A binder for the bacterial endoribonuclease YbeY

The surface this binder covers on the target, Endoribonuclease YbeY, mixes greasy and charged ground. Helical leucines and valines form an oily patch, exposed strand edges offer backbone groups for hydrogen bonds, and nearby loops carry several acidic side chains. YbeY is a bacterial enzyme that takes part in RNA maturation. The binder is a small helical protein of 75 residues.

Every structure and every binding effect described here is computed; nothing has been measured in a laboratory.

Target sequence: MNENSNLSIAPSDDHEIDVAVQEPDWHASHLDLEDVARTAILQALRMAPLPEEIEGRSIEVSVVLANDDLLQVLNREYRGKDKPTNVLSFAQLDADSPVPEDGPYPVGDIILSYQTIDREAKEQDKFFKDHYTHMLVHGLLHLLGFDHVEEDEANVMESLEIRILENLNIQNPYMENFSMA

Starting binder sequence: MARRRSWRGLSREERRRIFRERRHRAARIILRYVRERGGLSPEEQLEEVFKYLPGIEKFEEDREFIEEEIKKGAQ

In the starting model, the binder's second helix does much of the work. Its Ile29 and Ile30 lie against the target's Val73 and Leu74, its Ala26 sits on the target's Phe90, and its Arg22 reaches the target's Tyr78 and Ser89. Further along, the binder's Tyr52, Leu53, Pro54 and Phe59 cover more of the surface. Each variant below is compared with the incumbent, the best design so far, and an edit is carried forward only if it is predicted to improve on it.

Which better describes the Arg4Asp variant: a predicted stronger binder than the incumbent, or a weaker one?

Result: A stronger binder, by a plain margin in the predictions, so Asp4 joins the incumbent. Position 4 is in the binder's first helix, where the original arginine has no steady contact with the target. The new aspartate only grazes the target's Glu52, another acid, so this contact does not account for the gain. Elsewhere, the binder's Trp7 now packs against the target's Phe146, and the Arg22 side chain hydrogen-bonds to Tyr78. Whether these changes cause the improvement is unclear.

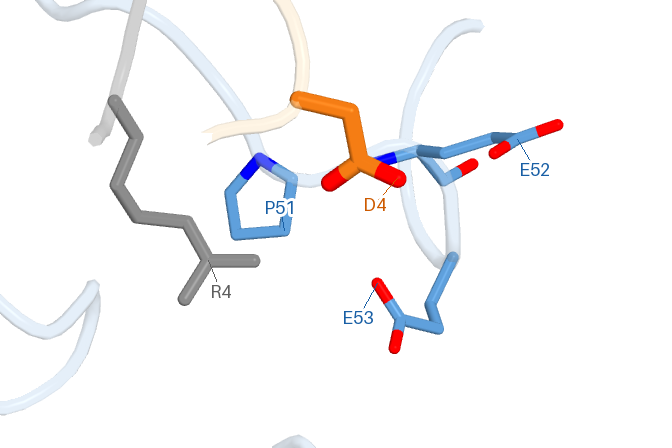
Close-up of Arg4Asp, with the old side chain gray, the new one orange and the target's Pro51, Glu52 and Glu53 blue; the old binder is laid onto the new pose. Throughout, dashed lines are the polar contacts of just the one model drawn; the discussion ignores those that don't recur across predictions.

True or false: compared with the incumbent, Ile29Arg is predicted to change binding to the target very little.

Result: False; predicted binding deteriorates by a large margin, and Ile29 stays. This residue is in the middle of the second helix, where isoleucine packs against the target's Val73, Leu74 and Glu77. With arginine there, the model gives no trustworthy placement of the binder, so new contacts cannot be read. A likely reason is that a long, charged side chain is a poor substitute for an oily one beside valine and leucine, even with an acid close by.

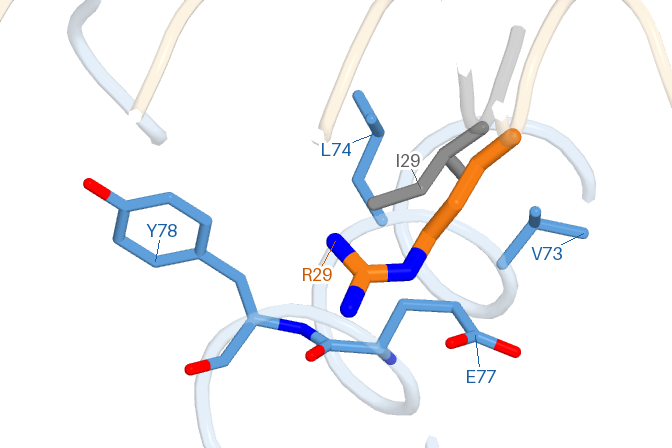
Close-up of Ile29Arg, with the variant laid onto the earlier design's pose and the target's Val73, Leu74, Glu77 and Tyr78 shown.

Would you expect Ile29Val to help this binder engage the target?

Result: Yes, it is predicted to help, by a plain margin, and Val29 is carried forward. Valine keeps the contacts isoleucine had, with the target's Val73, Leu74 and Glu77. It is slightly smaller but just as oily, which probably suits this patch. Around it, the binder's Arg25 gains packing and a salt bridge with Glu77, and the backbone of Arg22 now hydrogen-bonds to Tyr78. In exchange, the Arg22 side chain gives up its own hydrogen bond to Tyr78, and Trp7 leaves Phe146.

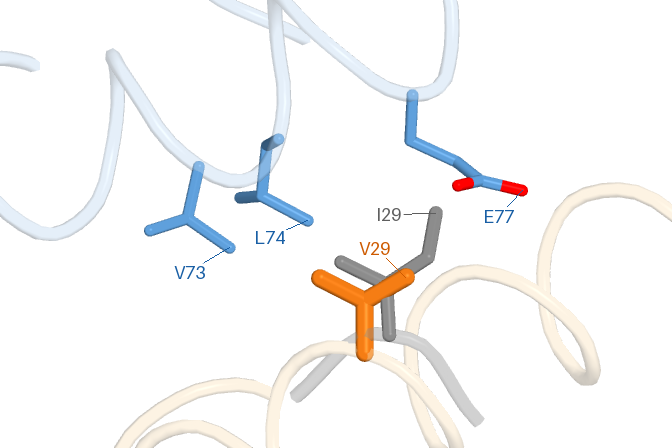
Close-up of Ile29Val, with the target's Val73, Leu74 and Glu77 shown.

I'm worried Ala26Leu might wreck binding. Should I be?

Result: Yes, binding is predicted to worsen greatly, so the incumbent keeps Ala26. This alanine faces the target from the second helix, packing on Tyr78 and Phe90 while its backbone hydrogen-bonds to Tyr78. Leucine retains all of these contacts, yet the whole pose shifts. The binder's Arg16 loses its packing on Asp94, and Arg22 loses both its packing on Tyr78 and its side-chain hydrogen bond to the backbone of Ser89. The larger side chain probably needs more room than this close contact allows.

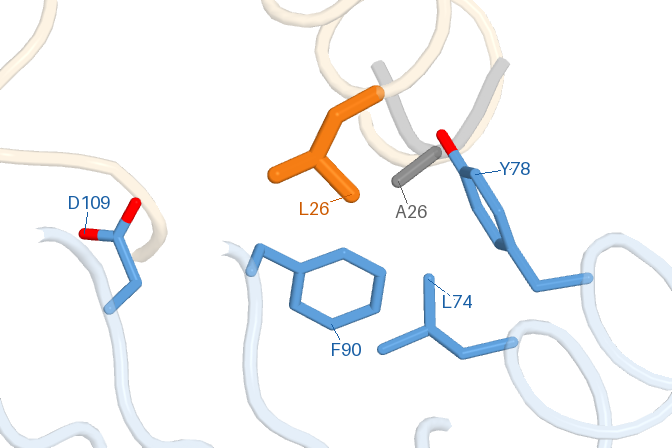
Close-up of Ala26Leu, with the target's Leu74, Tyr78, Phe90 and Asp109 shown.

Which better describes the Arg22Met variant: a predicted stronger binder than the incumbent, or a weaker one?

Result: A weaker one, by a large margin in the predictions, and Arg22 is retained. In the incumbent, this second-helix arginine packs on the target's Tyr78 and Phe90, its side chain hydrogen-bonds to the backbone of Ser89, and its own backbone hydrogen-bonds to Tyr78. Methionine keeps only the packing on Tyr78. Its side chain is oily and uncharged, so it probably cannot replace arginine's polar contact. The binder's Arg20 gains a salt bridge with Asp96, but Arg12 loses one with Glu52 and Arg25 no longer packs on Tyr78.

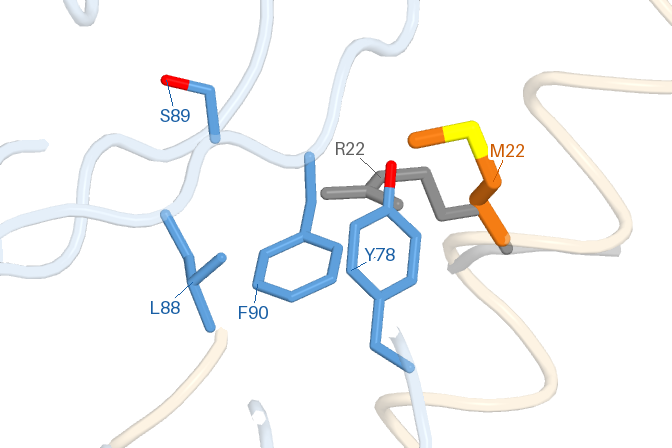
Close-up of Arg22Met, with the target's Tyr78, Leu88, Ser89 and Phe90 shown.

True or false: compared with the incumbent, Tyr52Leu is predicted to change binding to the target very little.

Result: False; predicted binding improves by a plain margin, and Leu52 is carried forward. Position 52 is in the binder's third helix. Tyrosine and leucine both pack on the target's Gln22 and Leu70, so the list of contacts here is unchanged. Leucine is smaller and wholly oily, which may suit Leu70 better. The gain comes despite losses nearby: the backbone of the binder's Lys51 drops its hydrogen bond to Gln22, and the side chain of Asp62 drops one to Gln92.

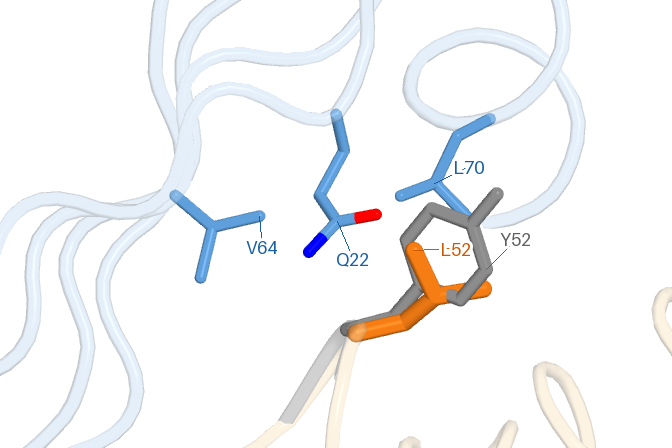
Close-up of Tyr52Leu, with the target's Gln22, Val64 and Leu70 shown.

Would you expect Leu46Tyr to help this binder engage the target?

Result: No, engagement seems unaffected in the predictions, and Leu46 remains. This residue is also in the third helix, but neither the leucine nor the tyrosine steadily touches the target. The swap adds bulk, an aromatic ring and a polar group where the target is out of reach, which probably explains the lack of effect. The one change at the interface is elsewhere: the binder's Lys58 now packs on the target's Glu60, with no predicted benefit overall.

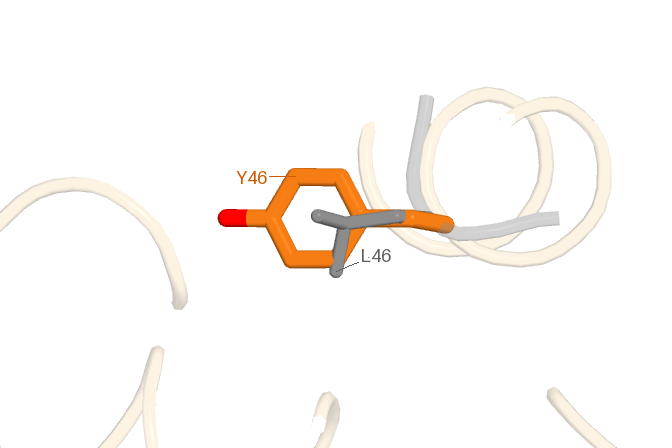
Close-up of Leu46Tyr, where no target residue is close enough to be drawn.

I'm worried Ala26Ser might wreck binding. Should I be?

Result: Yes, binding is predicted to worsen by a large margin, and Ala26 stays. The incumbent's alanine nestles against the target's Tyr78 and Phe90, with its backbone hydrogen-bonded to Tyr78. For the serine variant, the model does not settle on a dependable pose, so the fate of those contacts is unknown. Serine is only a little larger than alanine but brings a polar group, which may be unwelcome against the aromatic side chains.

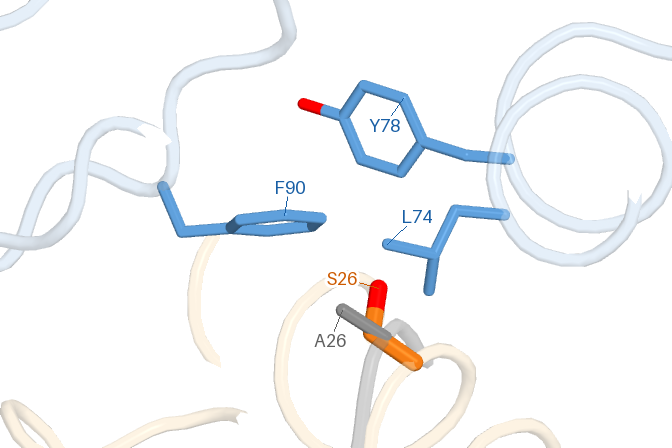
Close-up of Ala26Ser, with the target's Leu74, Tyr78 and Phe90 shown.

Which better describes the Arg25Met variant: a predicted stronger binder than the incumbent, or a weaker one?

Result: Neither; it is predicted to bind equivalently, so the incumbent does not change. Arg25, in the second helix, packs on the target's Tyr78, forms a salt bridge with Glu77 and uses its side chain to hydrogen-bond to that residue's backbone. Methionine gives up both polar contacts but packs on Glu77 and Tyr78. This oily contact may offset part of the loss. Arg22 also loses its hydrogen bonds to Tyr78 and Ser89 and its packing on Phe90, so the contacts alone do not fully explain the even outcome.

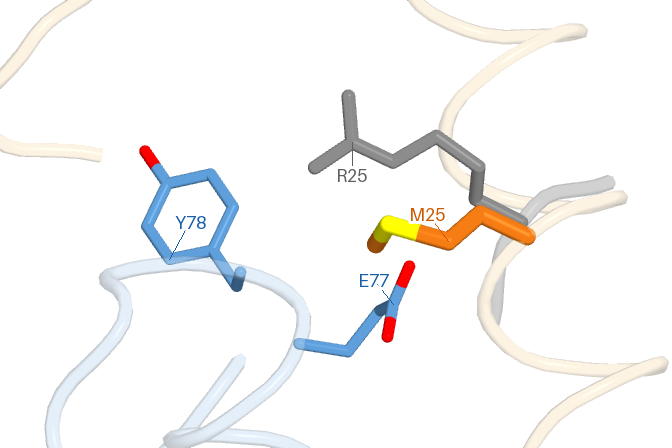
Close-up of Arg25Met, with the target's Glu77 and Tyr78 shown.

True or false: compared with the incumbent, Asp62Asn is predicted to change binding to the target very little.

Result: False; predicted binding deteriorates by a large margin, and Asp62 is kept. This residue is in the binder's fifth helix, at the fringe of the interface. Both the aspartate and the asparagine make only marginal contact with the target's Gln92. The edit removes a negative charge while keeping a similar size, but the contacts do not show why that should matter so much. The binder's Arg8 even gains packing on Phe146, and the Arg23 side chain gains a hydrogen bond to Gln92.

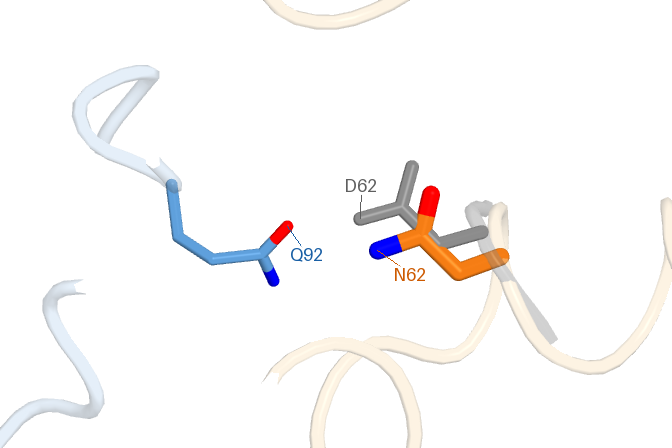
Close-up of Asp62Asn, with the target's Gln92 shown.

Would you expect Ile30Glu to help this binder engage the target?

Result: No, it is predicted to hinder engagement severely, and Ile30 is retained. This isoleucine, next to Val29 in the second helix, packs on the target's Leu74. The glutamate variant has no reliable predicted placement, so its contacts cannot be described. Putting a negative charge where an oily side chain met leucine is a likely cause of the trouble.

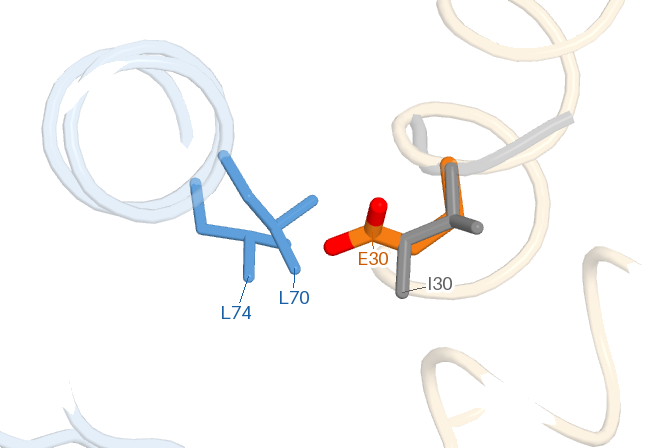
Close-up of Ile30Glu, with the variant laid onto the earlier design's pose and the target's Leu70 and Leu74 shown.

I'm worried Val29Thr might wreck binding. Should I be?

Result: Yes, binding is predicted to worsen greatly, and the incumbent holds on to Val29. Valine packs on the target's Val73, Leu74 and Glu77; threonine keeps Val73 and Glu77 but loses Leu74. The two side chains are close in size, so threonine's polar group is the likelier problem on this oily patch. Arg22 is disturbed too: its side chain picks up a hydrogen bond to Tyr78, but it loses its backbone bond to that residue, its link to Ser89 and its packing on Phe90. A new salt bridge from the binder's Arg32 to Glu77 does not rescue the variant.

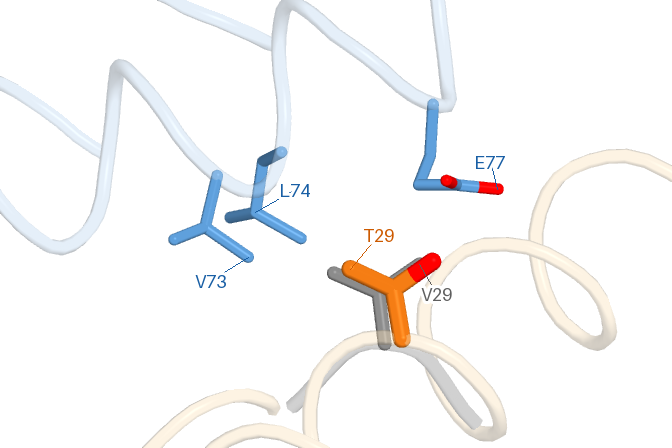
Close-up of Val29Thr, with the target's Val73, Leu74 and Glu77 shown.

Which better describes the Arg22Gly variant: a predicted stronger binder than the incumbent, or a weaker one?

Result: A weaker one, again by a large predicted margin, so Arg22 stays. The arginine's packing on the target's Tyr78 and Phe90 shrinks to a faint touch, and its hydrogen bonds to Tyr78 and Ser89 disappear. Glycine has no side chain with which to replace them, which probably explains much of the loss. Neighbors change as well: Ala26 loses its contacts with Tyr78, and Arg25 loses its salt bridge with Glu77, although Arg32 gains one with the same acid.

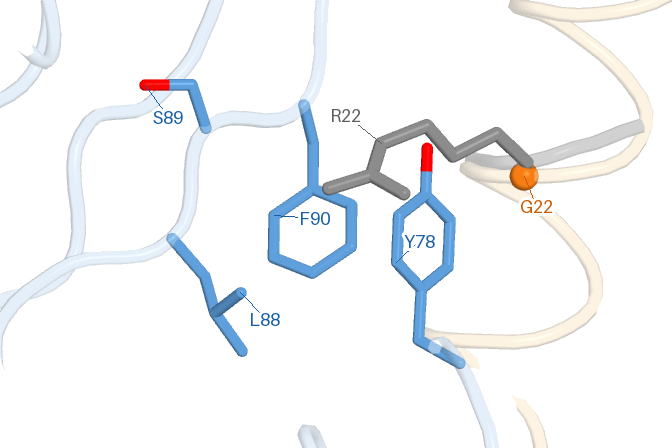
Close-up of Arg22Gly, with the target's Tyr78, Leu88, Ser89 and Phe90 shown.

True or false: compared with the incumbent, Arg25Lys is predicted to change binding to the target very little.

Result: True, so the incumbent stands with Arg25. Lysine still hydrogen-bonds through its side chain to the backbone of the target's Glu77 and packs on that residue, but it loses the salt bridge with Glu77 and the packing on Tyr78. Keeping the positive charge and part of the contact may be enough here. Farther away, the binder's Arg23 gains a salt bridge with Asp94, while Arg15 loses one with Glu53.

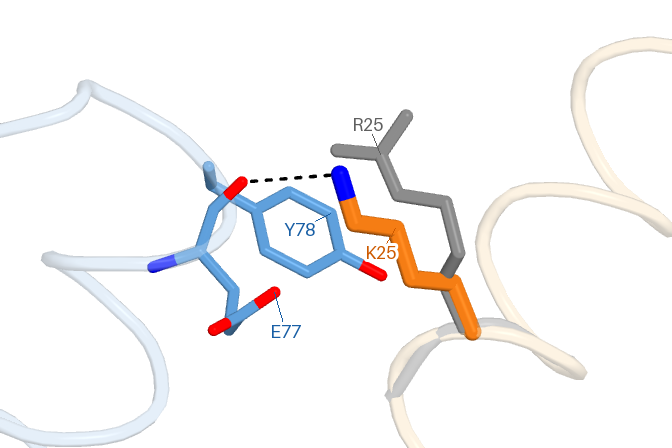
Close-up of Arg25Lys, with the target's Glu77 and Tyr78 shown.

Would you expect Glu61Gln to help this binder engage the target?

Result: No, engagement seems unaffected in the predictions, and Glu61 remains. In the fifth helix, this glutamate only brushes the target's Ser97. Glutamine, similar in size but uncharged, brushes Ser97 and Asp96. Contact this light probably gives the side chain little influence, even with its charge removed.

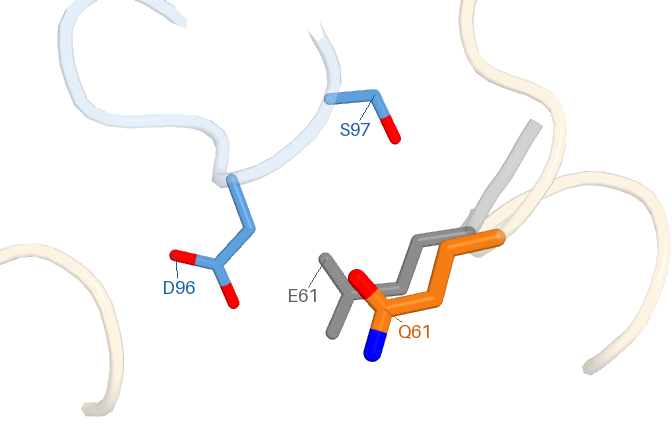
Close-up of Glu61Gln, with the target's Asp96 and Ser97 shown.

The overall best design carries Arg4Asp, Ile29Val and Tyr52Leu together, and is predicted to bind far better than the starting design.

Final binder sequence: MARDRSWRGLSREERRRIFRERRHRAARVILRYVRERGGLSPEEQLEEVFKLLPGIEKFEEDREFIEEEIKKGAQ

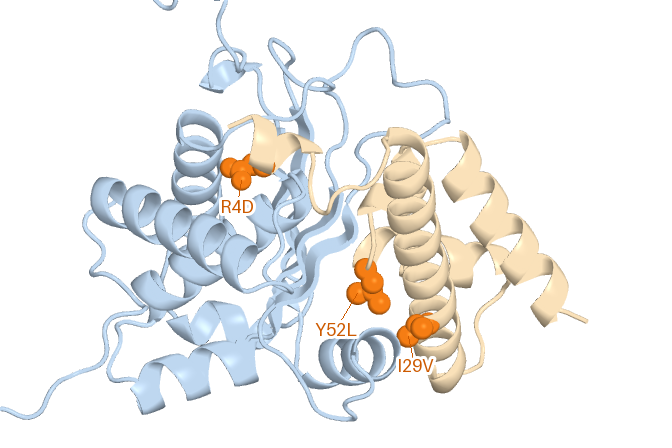
The whole final complex, with the target pale blue, the binder pale orange and the side chains that differ from the start as orange spheres.

What does this target want from a binder? Above all, the predictions favor an oily face on the second helix. Position 29 does best with valine: isoleucine is acceptable, while threonine and arginine are heavily penalized. Position 30 favors isoleucine over the charged glutamate against the target's Leu74. Position 26 favors alanine, since both the bulkier leucine and the polar serine fare far worse beside Tyr78 and Phe90.

Position 22 calls for arginine, which combines packing with hydrogen bonding; neither methionine nor glycine is an adequate replacement. Position 25 is more forgiving, with arginine, lysine and methionine predicted to perform alike. In the third helix, leucine is favored over tyrosine at position 52, against Gln22 and Leu70.

Some lessons come without a clear mechanism. Aspartate is favored over arginine at position 4 and over asparagine at position 62, though the contacts explain neither preference. The edits tried at positions 46 and 61 make little difference. The final model also places the binder's Leu53, Pro54, Gly55 and Phe59 firmly on the target, but no edit tests them, so keeping them is a cautious choice rather than a demonstrated need. The predictions advise against putting charge or polarity into the oily patch, crowding Ala26, or giving up Arg22.